User: The target is a fibronectin type III-like domain-containing protein from Streptomyces.

Target sequence: MDCPTHSSRCFDEARPAPSVARDTITAHLLVGNSGEREGETVVQLYVRDEAASVVRPVRQLVDLARVRLAPGESRSLAFSVPLERLQYTLPDGSRGFEASDITIQGAFAADDVRCHETVPAPAAIHP

Starting nanobody sequence: EVQLVESGGGLVQAGGSLRLSCAASGFISSDSVSYWYRQAPGKEREWVAAIRINGRTEYADSVKGRFTISRDNSKNTVYLQMNSLKPEDTAVYYCNVNRLDDYDKISEYWGQGTQVTVSS

Reply: Every verdict on binding here is a prediction drawn from a computed structure, with nothing measured.

User: The binder's Asp31, in CDR1, forms a salt bridge with target Arg85, and its Ile106, in CDR3, rests against target Gln44, Leu61 and Leu64. Does Asp31 to Asn with Ile106 to Phe reduce binding?

Reply: No, it greatly increases predicted binding, and this variant becomes the parent. Asn31 hydrogen-bonds to target Arg85, while Phe106 covers target Val42, Leu61 and Leu64. The larger ring plausibly suits this hydrophobic strand surface, though neither mutation is tested alone.

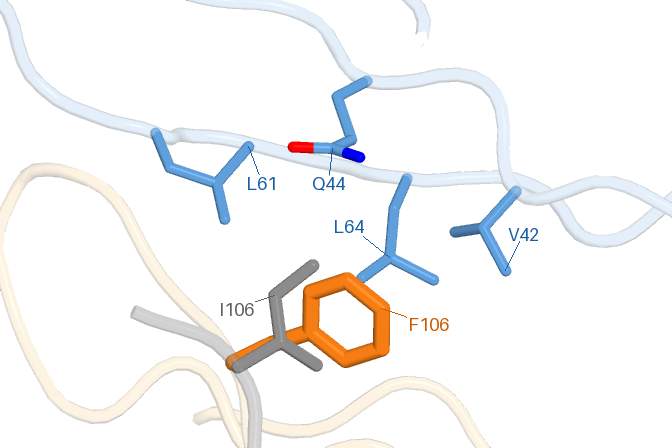
Ile106 to Phe, with the old side chain gray, the new one orange, and target Val42, Gln44, Leu61 and Leu64 blue. In every panel, a dashed line is a polar contact in that particular model; some don't hold up in repeat predictions, and the text doesn't count them.

User: In CDR3, Asp104 has a backbone hydrogen bond to target Tyr46. Claim: the Asp104 to Gly variant binds better than the parent. Agree or disagree?

Reply: Disagree; it is predicted to bind far worse. Gly104 only grazes target Tyr46, Arg59 and Leu61, and binder Tyr103 loses its backbone hydrogen bond with target Leu61. Glycine's flexibility may loosen the loop.

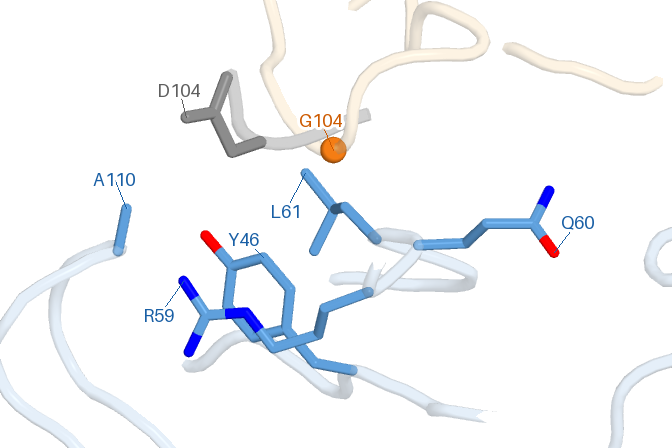
Asp104 to Gly beside target Tyr46, Arg59 and Leu61.

User: Binder Tyr35 lies against target Arg66 and hydrogen-bonds to its backbone. In CDR2, Arg52 pairs with target Asp63, bonds to the Leu64 backbone and touches Ala65. Does Tyr35 to Asp with Arg52 to Thr make the binder stickier?

Reply: No, far less sticky in the prediction, with no reliable bound arrangement. Both shorter side chains probably fall short of the old partners.

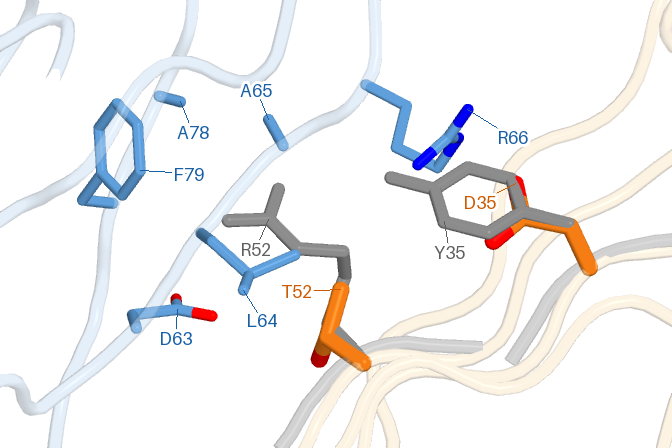
Tyr35 to Asp and Arg52 to Thr, overlaid on the parent's pose near target Asp63, Leu64 and Arg66.

User: In CDR3, Tyr103 touches target Val58 and Gln60 and pairs backbones with Leu61. Does Tyr103 to Asp, together with Arg52 to Lys at the salt bridge to target Asp63, reduce binding?

Reply: Yes, predicted binding falls sharply, and the binder's placement becomes uncertain. Lysine keeps the charge but may miss arginine's spread of hydrogen bonds, while aspartate gives up an aromatic surface. Either could be responsible.

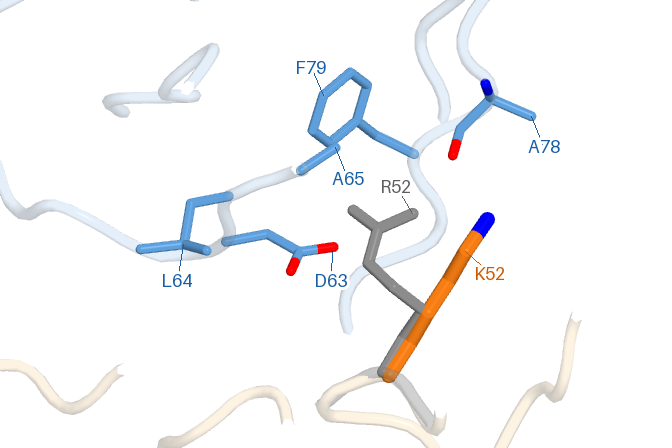
Arg52 to Lys, overlaid on the parent's pose near target Asp63, Leu64 and Ala65.

User: Asn96, in CDR3, only brushes target Arg66. Claim: the Asn96 to Asp variant binds better than the parent. Agree or disagree?

Reply: Disagree; modelled binding is much worse, with no dependable pose. An acid near arginine looks attractive, and the parent's faint contact does not explain the loss.

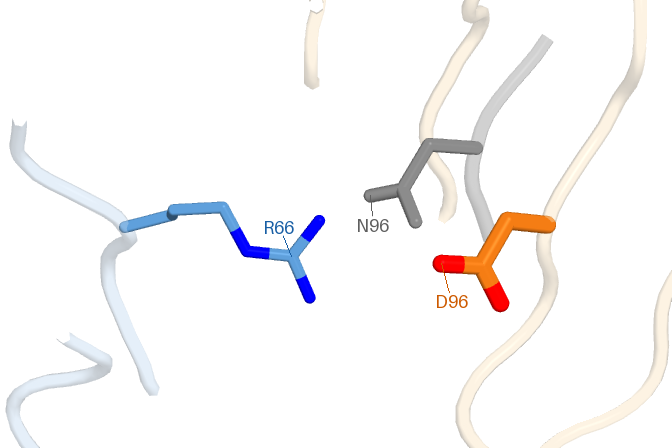
Asn96 to Asp beside target Arg66.

User: Val33, in CDR1, sits against target Leu64. Does Val33 to Trp, with Asn96 to Gln beside target Arg66, make the binder stickier?

Reply: No, it is expected to be far less sticky, and no convincing complex emerges. Both side chains grow, so crowding is a possible cause.

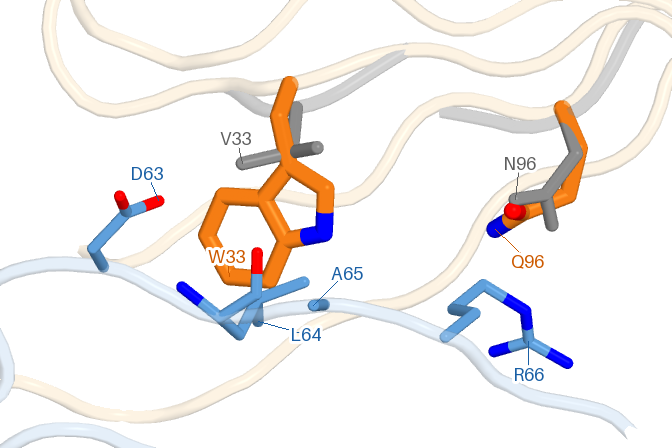
Val33 to Trp and Asn96 to Gln, overlaid on the parent's pose near target Leu64 and Arg66.

User: Binder Arg52 engages target Asp63, Leu64 and Ala65. Does Arg52 to Ser alone reduce binding?

Reply: Yes, computed binding drops steeply, leaving no trustworthy pose. Serine presumably lacks the reach and charge to hold target Asp63 and the neighboring backbone.

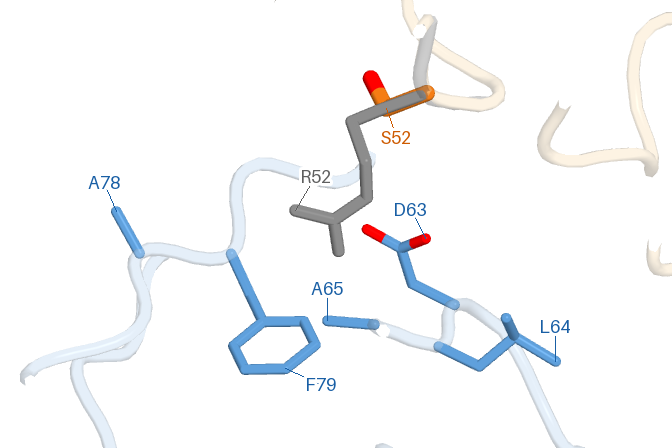
Arg52 to Ser, overlaid on the parent's pose near target Asp63, Leu64 and Ala65.

User: Binder Tyr35 contacts target Arg66, and binder Asp104 bonds to target Tyr46. Claim: Tyr35 to Leu with Asp104 to Val improves on the parent. Agree or disagree?

Reply: Disagree; predicted binding is far weaker, and the new contacts are uncertain. Leucine lacks tyrosine's hydrogen-bonding hydroxyl, and branched valine may distort CDR3, but their effects cannot be separated.

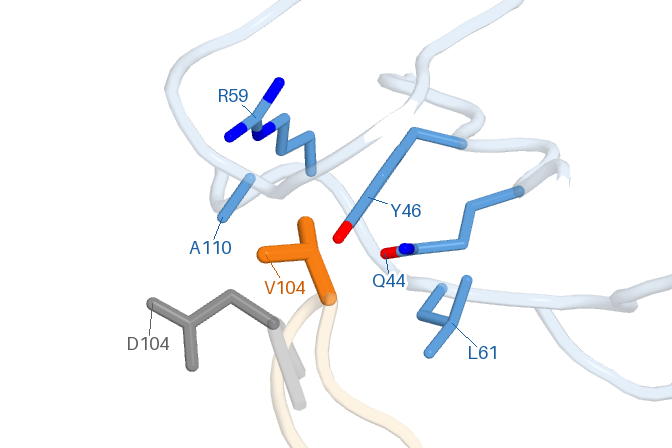
Asp104 to Val, overlaid on the parent's pose near target Tyr46, Arg59 and Leu61.

User: In CDR3, Leu100 nestles against target Leu61, Val62 and Leu64, and Glu108 forms a salt bridge with target Arg66. Does Leu100 to Asp with Glu108 to Trp make the binder stickier?

Reply: No, much less sticky by prediction, with no settled placement. Putting a charge on hydrophobic surface and removing a salt bridge could each be costly.

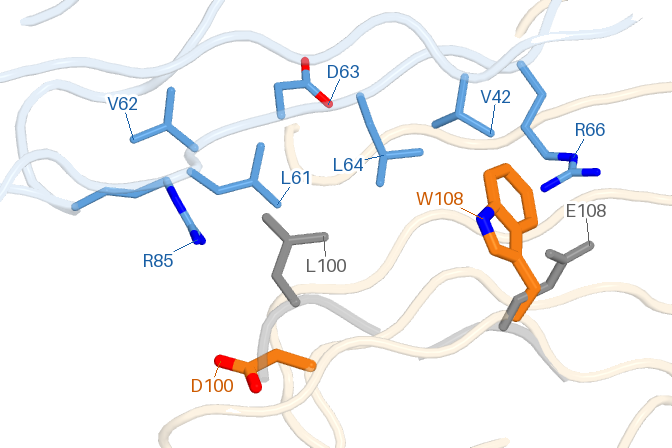
Leu100 to Asp and Glu108 to Trp, overlaid on the parent's pose near target Leu61, Val62, Leu64 and Arg66.

User: Ile53, in CDR2, leans on target Asp63 and Arg85. Does Ile53 to Tyr reduce binding?

Reply: Yes, it greatly reduces modelled binding, and the complex is no longer well defined. The ring may be too bulky for this spot.

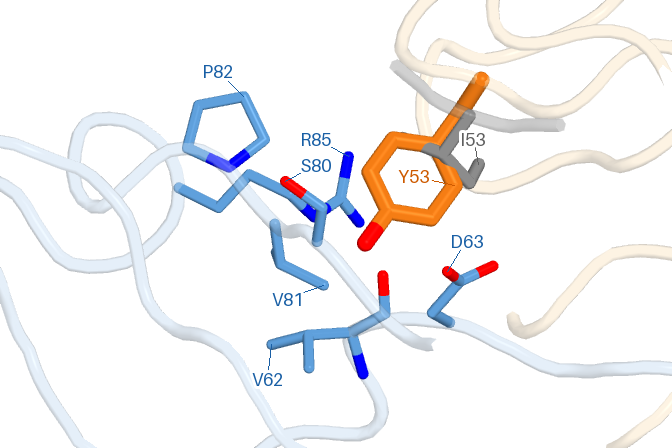
Ile53 to Tyr, overlaid on the parent's pose near target Asp63 and Arg85.

User: Binder Tyr103 meets target Val58, Gln60 and Leu61, while binder Phe106 covers target Val42, Leu61 and Leu64. Claim: Tyr103 to Asp with Phe106 to Leu binds better than the parent. Agree or disagree?

Reply: Disagree; it is predicted to bind far worse and has no reliable pose. Removing both rings probably thins CDR3's packing. Both variants containing Asp103 fare badly, but neither isolates it.

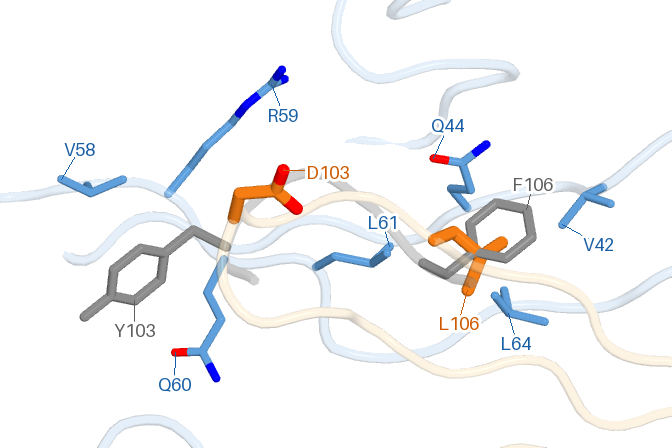
Tyr103 to Asp and Phe106 to Leu, overlaid on the parent's pose near target Val42, Gln60 and Leu61.

User: Binder Arg52 pairs with target Asp63, and binder Asn96 grazes target Arg66. Does Arg52 to Val with Asn96 to Glu make the binder stickier?

Reply: No, it is computed to be far less sticky, without a clear binding mode. That echoes the single mutations at both positions, so either may contribute.

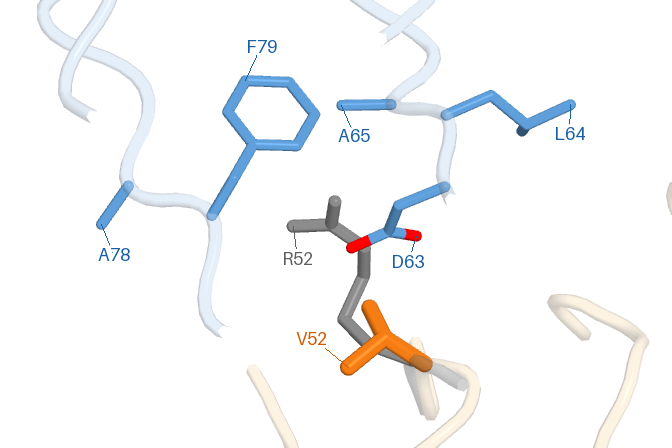
Arg52 to Val, overlaid on the parent's pose near target Asp63, Leu64 and Ala65.

User: Asn98, in CDR3, rests on target Leu64. Does Asn98 to Leu reduce binding?

Reply: No, it increases predicted binding, and this variant becomes the parent. Leu98 reaches target Val42 as well as Leu64. Elsewhere, binder Tyr37 gains contact with target Arg66, and binder Ile53 loses target Arg85. A nonpolar side chain likely matches this greasy patch better than an amide does.

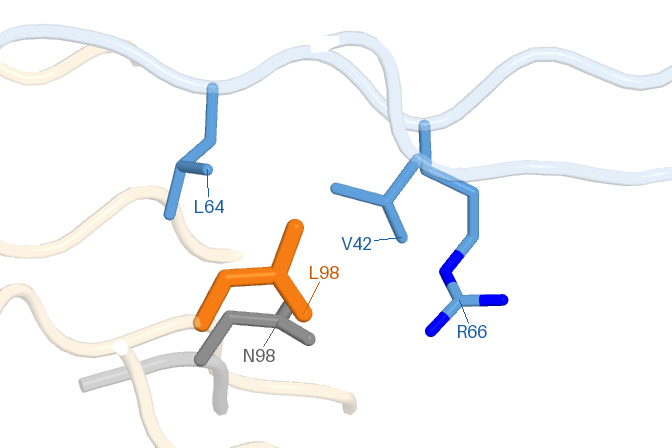
Asn98 to Leu beside target Val42, Leu64 and Arg66.

User: Binder Leu98 and Leu100 together cover target Val42, Leu61, Val62 and Leu64. Claim: Leu98 to Lys with Leu100 to Met improves on the parent. Agree or disagree?

Reply: Disagree; expected binding is much worse, with no credible pose. Burying lysine's charge is a plausible cause, though methionine may also fit poorly.

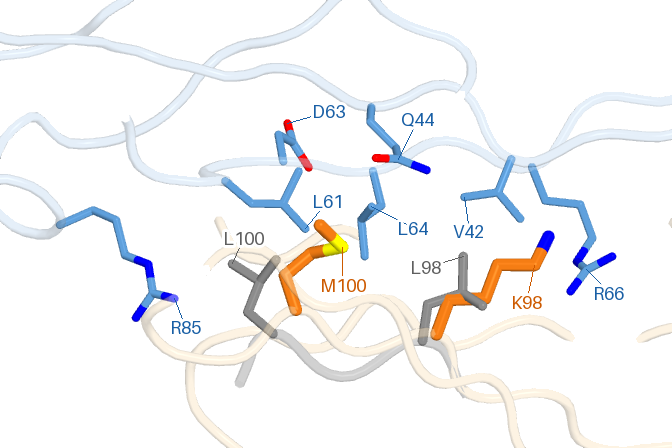
Leu98 to Lys and Leu100 to Met, overlaid on the parent's pose near target Val42, Leu61 and Leu64.

User: Binder Arg52 now pairs with target Asp63 and bonds to the backbones of target Leu64 and Ala78. Does Arg52 to Gly make the binder stickier?

Reply: No, less sticky in the prediction. Gly52 makes no lasting target contact, so losing arginine's polar network is the likely cost.

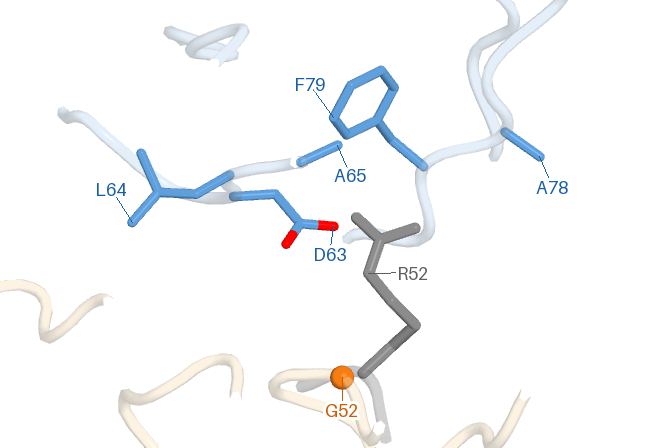
Arg52 to Gly beside target Asp63, Leu64 and Ala78.

User: In this parent, Asn96 hydrogen-bonds to target Arg66. Does Asn96 to Asp reduce binding here?

Reply: Yes, predicted binding falls, even though Asp96 forms a salt bridge with target Arg66. The contacts do not explain this; perhaps stripping water from the acid costs more than the pairing returns.

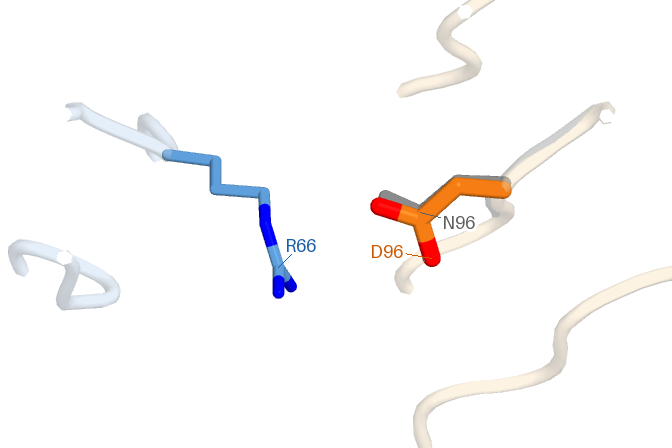
Asn96 to Asp beside target Arg66.

User: Binder Arg99 has no stable target contact, and binder Glu108 pairs with target Arg66. Claim: Arg99 to Thr with Glu108 to Asp binds better than the parent. Agree or disagree?

Reply: Disagree; predicted binding is about equal, so the parent stays. Thr99 also lacks a steady contact, and Asp108 keeps the salt bridge. Binder Leu98 gains contact with target Arg66, while binder Arg52 loses its bond to target Ala78. Preserving the charge pair probably explains why little changes.

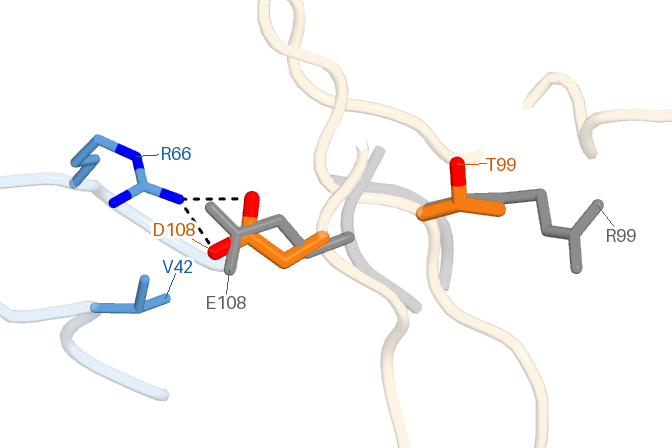
Arg99 to Thr and Glu108 to Asp with target Val42 and Arg66.

User: Which design is best overall?

Reply: The one carrying Asp31 to Asn, Asn98 to Leu and Ile106 to Phe. It is predicted to bind far better than the start, with moderate confidence in its modelled interface.

Final sequence: EVQLVESGGGLVQAGGSLRLSCAASGFISSNSVSYWYRQAPGKEREWVAAIRINGRTEYADSVKGRFTISRDNSKNTVYLQMNSLKPEDTAVYYCNVLRLDDYDKFSEYWGQGTQVTVSS

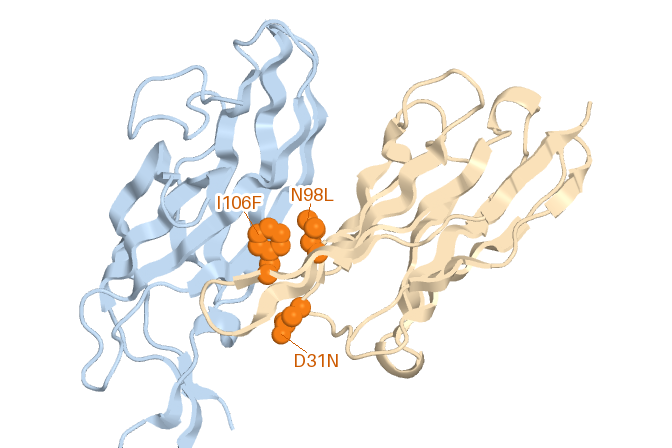
The final complex, with the target pale blue, the binder pale orange and the mutated side chains as orange spheres.

User: What does this target want from a binder?

Reply: The predictions favor hydrophobic cover for target Val42, Leu61, Val62 and Leu64, supplied by binder Leu98, Leu100, Phe106 and the small Val33. Of the mutations kept, only Asn98 to Leu shows its benefit alone.

Around that patch, they favor binder Arg52 for target Asp63 and the nearby backbone, with isoleucine rather than tyrosine at binder position 53. Target Arg66 is met by the binder's aromatic Tyr35, Tyr37 and Trp110, neutral Asn96 and an acid at 108, where either length appears to serve. Keeping binder Tyr103 and Asp104 seems to support backbone pairing with target Leu61.

In the binder, the predictions argue against shortening Arg52, or placing glycine at 104 or aspartate at 96. Less directly, the paired mutations warn against charges at 98 and 100, bulk at 33, and losing the rings at 35, 103 and 106.